Reading a nanobody interface with a PDC sensor domain

The surface considered here is mostly helical, with a short stretch of loop, and mixes aromatic side chains with charged and polar ones. It belongs to a PDC sensor domain-containing protein from Bacillaceae, and the binder is a 120-residue nanobody.

Target sequence: PYQGAKYELKVNEAIEKTSNELQAMMKKDEHERTFSMDLRVIERMKEKLTSFVQSYPFDRLNASEHEVYLNEFLHVNENVEAVWSNRIDGTFIYSNPPAGLVNAKARPWFVEATKGNVYVSSVYTSALTKRPCLTISAPIVQDGSVVGVVGIDLSV

Starting nanobody: QVQLQESGGGLVQPGGSLRLSCTASESISDLFPMGWYRQISGKERELVARIFIASGKTDYSDSVKGRFTITRDNTKNTVYLQMNSLKRGDTAVYYCNAFRFTSTGSEDIWGQGTQVTVSS

Structure prediction before any mutation:
Amino acid sequence: PYQGAKYELKVNEAIEKTSNELQAMMKKDEHERTFSMDLRVIERMKEKLTSFVQSYPFDRLNASEHEVYLNEFLHVNENVEAVWSNRIDGTFIYSNPPAGLVNAKARPWFVEATKGNVYVSSVYTSALTKRPCLTISAPIVQDGSVVGVVGIDLSV
Amino acid sequence: QVQLQESGGGLVQPGGSLRLSCTASESISDLFPMGWYRQISGKERELVARIFIASGKTDYSDSVKGRFTITRDNTKNTVYLQMNSLKRGDTAVYYCNAFRFTSTGSEDIWGQGTQVTVSS
């Protein structure tokens, strides 16, 4: 009886430990699968956007041409919900859907792109669609200098 | 891998016409944009005409506006370049081009080219 109570405590502790470990393993496995799927989609779209911006002369296109090229990108990429471009001063050249924001200068996606980086946001709720989304932005470069930004929102 | 096959080049007199065809090995609905470039001997390859798949808008170099017309037929996976009022300066190798997004980024897809020679 005395040894029985001590044995019972050890068994309960082992059961609890195993249950906690299993829950941690299940959460980690689920997170890794979800994160891995998101990462592959995100990486493909980073490469698509980067190639798109580098393949066309966005630094020399007028606003009407921005509209045509950006809407083509939106059309051929089903997981893209929004597409836009900005001048270096943060004003919008074109946006679909239309931008509610007057100037993007304070936005992380704009700031990072103006440094010459392709930027990827965390997942957040889109103010435009009310659905989860992720923003990717890329710099428009002219003669080695960033002169604008192209951005997209992905549905995730 | 998508392949582009050009046809329709040849020898024609000034003022004549030719129609170039470019057939894609797969559906062109996701090849964006499609068009024609040319390389005149001794010069860099230059845009001639292109067509945007979603909007249907066309874009032409100034040297061919009013003389050349680009069209597409998605059911045949084919883009056409109708070349009218040809001039000696139009002599070049004409290349079909398409842009495709891939899982790793994007690719420019080029045909092997077709010679157009305008000579009397």

All structures and binding outcomes here are computed estimates, and none has been measured. Numbering runs sequentially along each chain, not by an antibody scheme. Each variant is made from the reference, the best design so far, and compared with it. Substitutions are always in the binder, whose binding loops are CDR1, CDR2 and CDR3.

For the A54G and S106G variant, which way does binding move, if at all?

Prediction: Downward. Neither the starting design nor this variant, altered in CDR2 and CDR3, can be placed reliably on the target, so contacts cannot explain the decline.

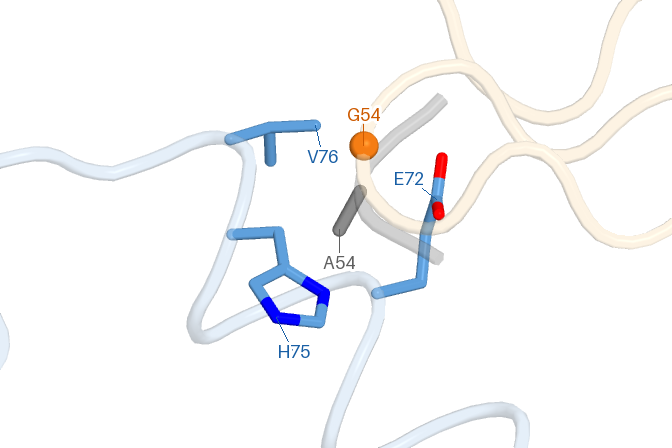
A54G near target E72, H75 and V76, with the earlier binder overlaid on the variant's pose, the old side chain gray, the new one orange and target residues blue. Throughout, dashed lines are the polar contacts of just the one model drawn; the discussion ignores those that don't recur across predictions.

Which binds more tightly, the P33D and A54G variant or the reference?

Prediction: The variant, by a wide margin. A well-defined complex appears. In CDR1, D33 rests against target Y56 and hydrogen-bonds to it, while the G54 backbone in CDR2 bonds to target E72 and H75. Aspartate offers a hydrogen-bond acceptor that proline's side chain lacks, and glycine may ease the backbone into place. Both substitutions carry forward in the new reference.

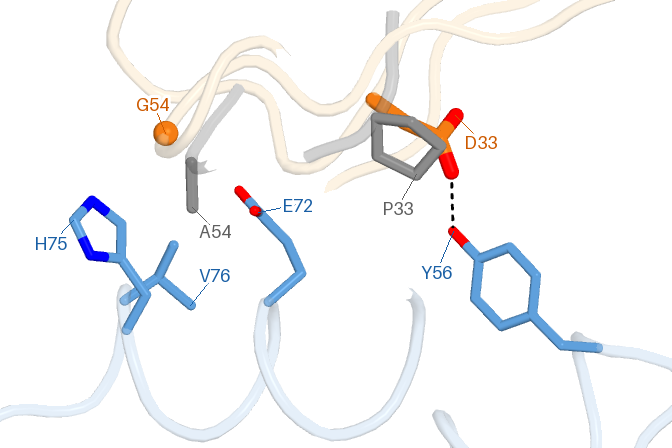
P33D and A54G with target Y56, E72, H75 and V76.

Do F99Y and F101L together strengthen or weaken binding?

Prediction: They weaken it greatly. In CDR3, Y99 still lies against target S55 and Y56 and adds a hydrogen bond to that serine. Binder L101 keeps target K48, F52 and F73 and also reaches S51. The contacts do not explain the loss, though leucine may fit its aromatic neighbours less well than a ring does.

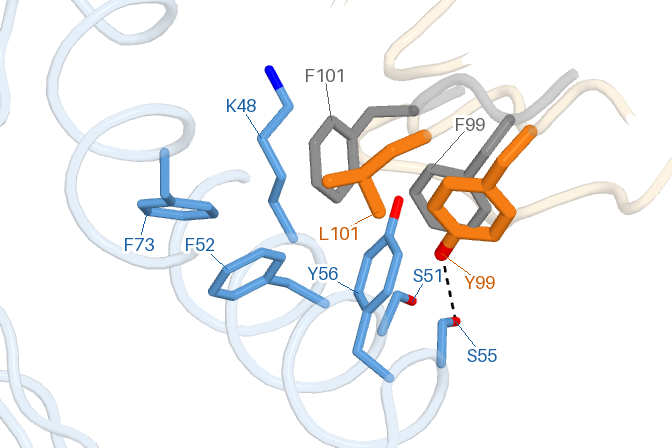
F99Y and F101L with target K48, F52, S55, Y56 and F73.

Should S55R with F101V be considered a gain-of-binding variant?

Prediction: No, it loses binding heavily. In the reference, binder S55 hydrogen-bonds to target E72 through both backbone and side chain, and binder F101 meets target K48, F52 and F73. The variant has no dependable placement. Arginine may be too bulky despite its complementary charge, or valine too short.

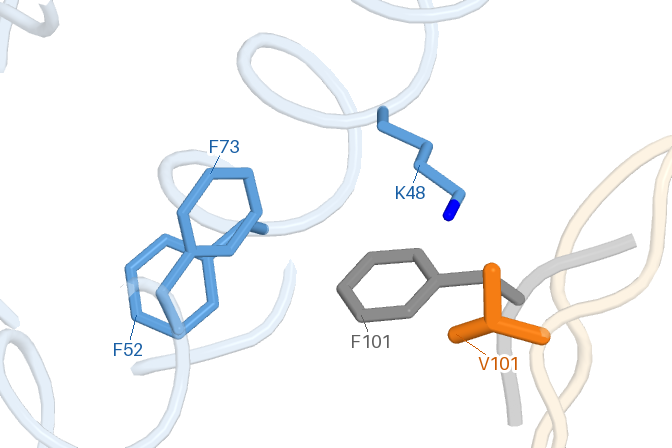
F101V overlaid on the reference pose, with target K48, F52 and F73.

Is the F32Y and S103I variant likely to gain or lose affinity?

Prediction: Likely to lose a great deal. Binder F32 nestles among target F52, Y56, E72, F73 and V76. Tyrosine bonds to the backbone of target Y69 but gives up F73 and V76, suggesting that its hydroxyl shifts the ring within a largely nonpolar site. Binder position 103, which only grazed target E47, now meets R44, so the cause remains uncertain.

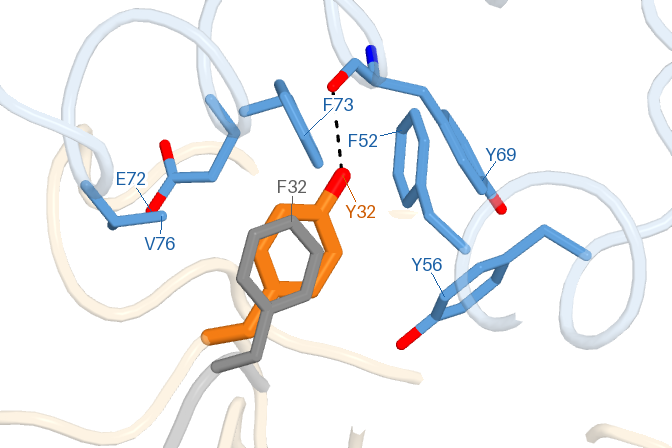
F32Y among target F52, Y56, Y69, E72, F73 and V76.

Is the D33E and F101A variant a stronger or weaker binder than the reference?

Prediction: Much weaker, with no well-defined complex. Glutamate keeps the charge, but its extra length may spoil the hydrogen bond to target Y56. Alanine removes the ring that lay against target K48, F52 and F73.

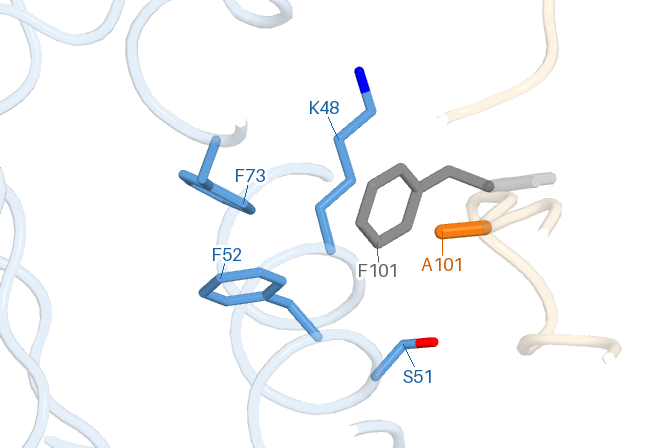
F101A with target K48, S51, F52 and F73.

In which direction, if any, do D33N and S55R move binding?

Prediction: Sharply downward, and the binder's position becomes uncertain. Asparagine preserves size but may accept a weaker hydrogen bond from target Y56 than aspartate does. Arginine again replaces the small serine that bonds to target E72. Either could be responsible.

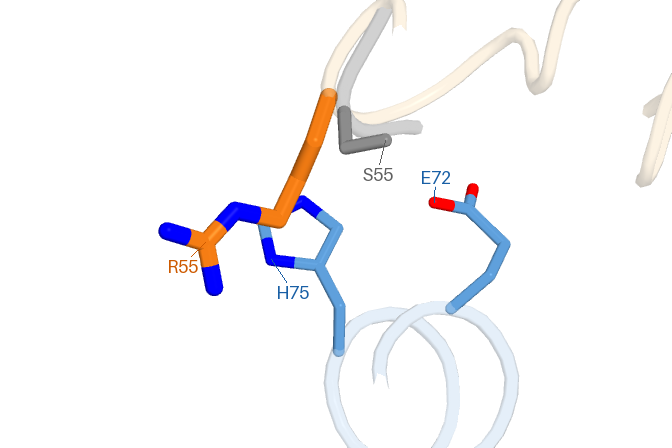
S55R overlaid on the reference pose, with target E72 and H75.

Between the G54A and F99R variant and the reference, which binds more tightly?

Prediction: Neither; they look equivalent. Binder A54 keeps the backbone bond to target E72 but loses the one to H75. Binder R99 still lies along target S55 and Y56, its long chain and flat tip perhaps standing in for the ring, while binder F101 trades target K48 and F73 for S51, S55 and Y56. Tolerance of alanine hints that P33D mattered more in the earlier gain, though no variant isolates it. The reference stays.

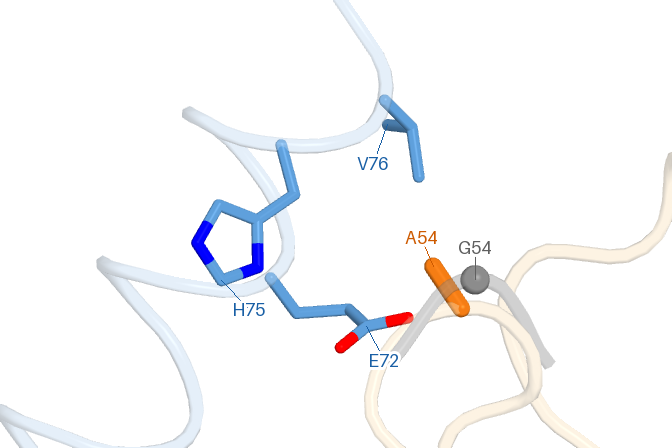
G54A with target E72, H75 and V76.

Does combining F32P with G54D strengthen or weaken binding?

Prediction: It weakens binding severely, leaving no reliable pose. Proline removes the ring from the cluster around target F52, Y56 and F73 and constrains the backbone. Aspartate puts a negative charge where the binder approached target E72, which could repel it.

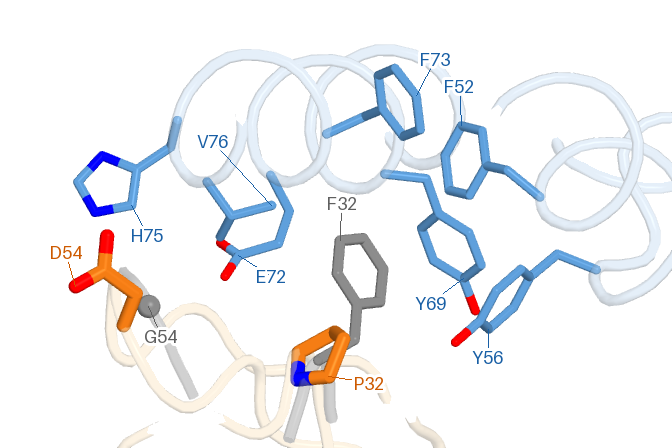
F32P and G54D overlaid on the reference pose, with target F52, Y56, E72, F73 and H75.

Does F32L with G105S count as a gain-of-binding variant?

Prediction: No, the loss is large, and no convincing complex emerges. Leucine is hydrophobic but may not fill the space occupied by the binder's F32 ring. Binder G105 only brushed target E47 and S51, yet its flexibility could matter to the shape of CDR3.

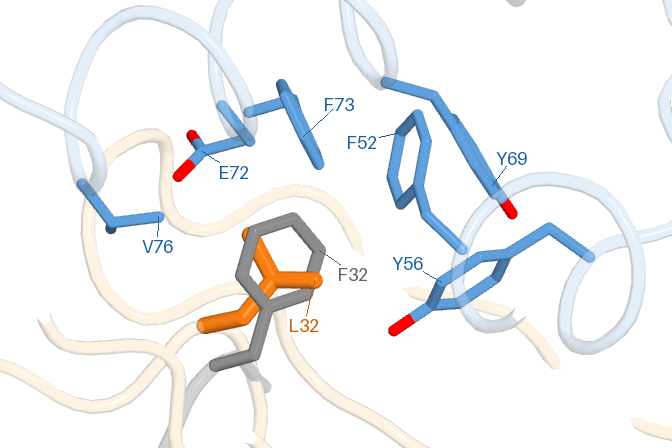
F32L among target F52, Y56, Y69, E72, F73 and V76.

Are F32S and I53P together likely to raise or lower affinity?

Prediction: Likely to lower it greatly, with the binder's placement unresolved. Small, polar serine is unlikely to reproduce the ring's packing against target F52, Y56 and F73. Binder I53 scarcely reached target E72, but proline there could distort the neighbouring backbone that bonds to it.

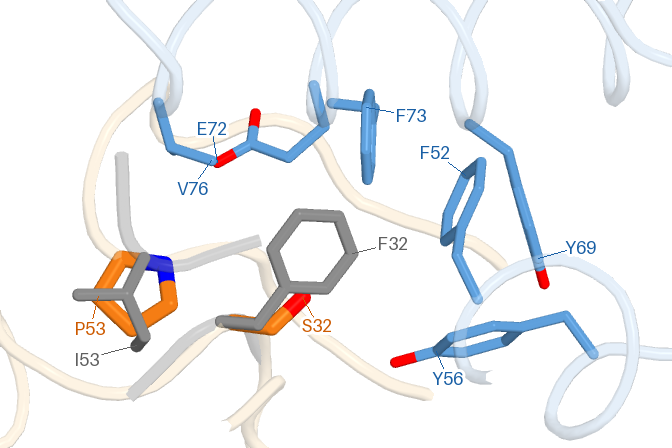
F32S and I53P overlaid on the reference pose, with target F52, Y56, E72, F73 and V76.

Do D33R and F99L make a stronger or weaker binder than the reference?

Prediction: A far weaker one, without a trustworthy pose. Both original residues touch target Y56. Arginine reverses the charge and adds bulk at binder position 33, while leucine may cover target S55 and Y56 less well than phenylalanine.

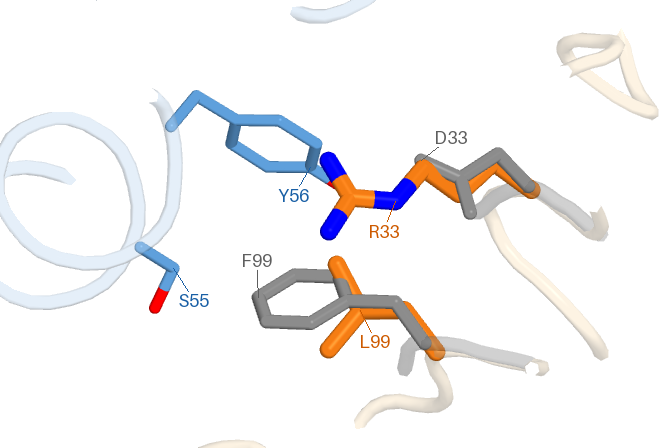
D33R and F99L overlaid on the reference pose, with target S55 and Y56.

For the G54Y and S106G variant, which way does binding move, if at all?

Prediction: Upward; binding improves. Binder Y54 keeps the backbone bond to target E72 and replaces the bond to H75 with packing against H75 and V76, plausibly covering surface that glycine left open. Binder S106 only skimmed target S51 and S55, whereas G106 makes a backbone hydrogen bond to target S51, perhaps because it can approach more closely. The contributions cannot be separated, and both substitutions enter the new reference.

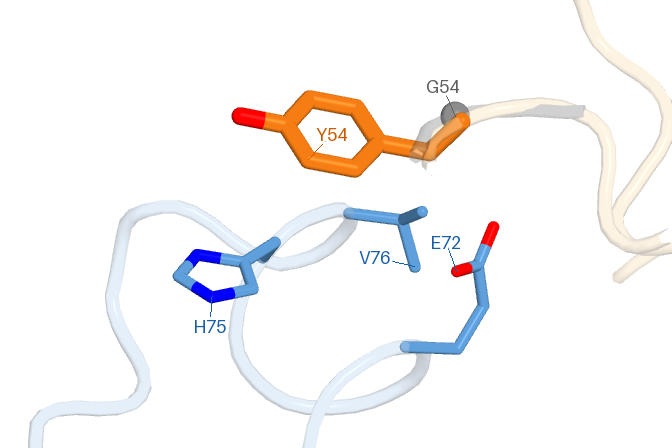
G54Y with target E72, H75 and V76.

Which binds more tightly, the Y54L and G106T variant or the reference?

Prediction: The reference, by far. Binder L54 touches target H75 but loses V76 and the backbone bond to E72. Binder T106 leans on target K48 and S51 without the hydrogen bond. Binder S55 also loses its backbone bond to target E72, and binder D59 its packing against target Y69. The new packing apparently cannot make up for these losses.

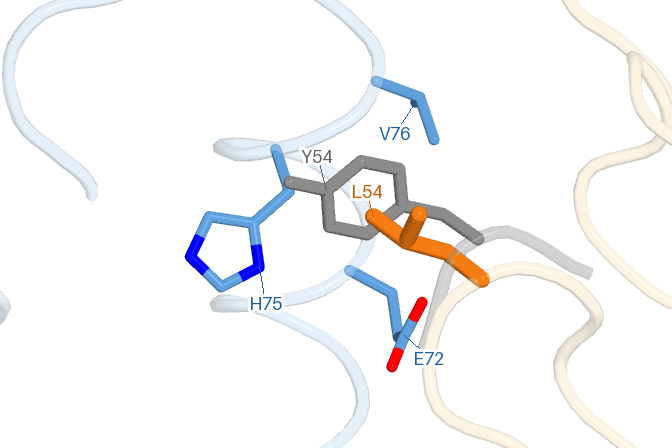
Y54L with target E72, H75 and V76.

Do I53N and F99S strengthen or weaken binding?

Prediction: They weaken it greatly, and the complex is no longer well defined. Binder F99 covered target S51, S55 and Y56, a span probably beyond serine. Binder I53 had little contact with target E72, although asparagine there might unsettle CDR2.

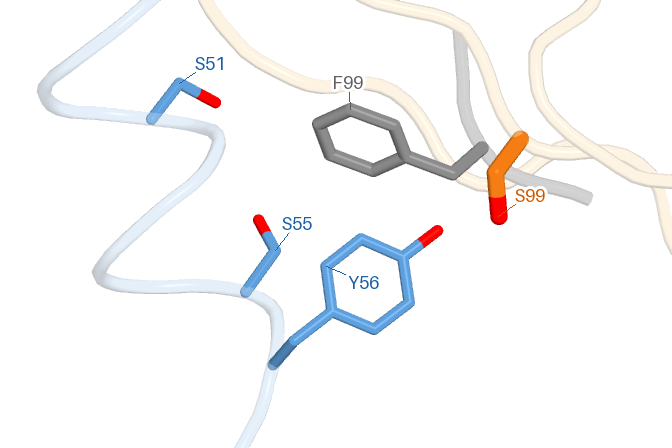
F99S with target S51, S55 and Y56.

Should D33S with T102K be considered a gain-of-binding variant?

Prediction: No, it loses binding. Binder S33 retains a hydrogen bond to target Y56 but loses the packing, suggesting that the bond alone does not match aspartate. Binder K102, like the threonine it replaces, hardly meets target K48, though the like charges may also cost something.

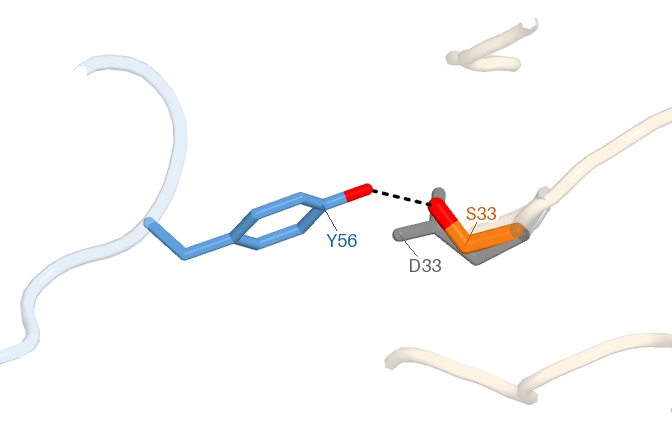
D33S with target Y56.

The best design overall is the G54Y and S106G variant. It differs from the start by P33D, A54Y and S106G, and is predicted to bind far better, with a confidently modelled interface.

Final nanobody: QVQLQESGGGLVQPGGSLRLSCTASESISDLFDMGWYRQISGKERELVARIFIYSGKTDYSDSVKGRFTITRDNTKNTVYLQMNSLKRGDTAVYYCNAFRFTSTGGEDIWGQGTQVTVSS

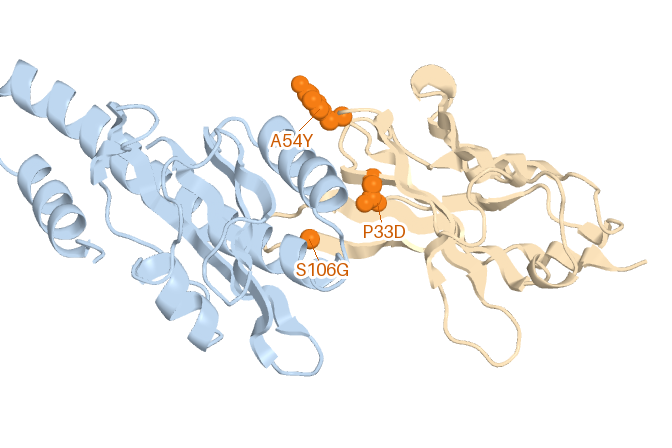
The whole final complex, with the target pale blue, the binder pale orange and side chains that differ from the start as orange spheres.

The predictions favor a binder that covers this target's aromatic patch with rings and surrounds it with hydrogen bonds. Because substitutions come in pairs, each positional preference is an inference. Phenylalanine suits binder positions 32 and 101, against target F52 and F73, and aspartate suits position 33, against target Y56. Binder position 99 appears to need broad packing, supplied by phenylalanine or, in one pairing, arginine. Tyrosine at binder 54 covers target H75 and V76, serine at binder 55 holds target E72, and glycine at binder 106 bonds through its backbone to target S51. Binder R50, F52, K57 and D59 complete the interface around target V68 and Y69, with alternatives untested.

The predictions disfavor variants that shrink the rings at binder 32 or 101, add a hydroxyl at 32, replace the aspartate at 33, bring an acid or leucine to 54, or enlarge 55 or 106. An added contact is no guarantee of better predicted binding, so it is worth checking what each substitution gives up.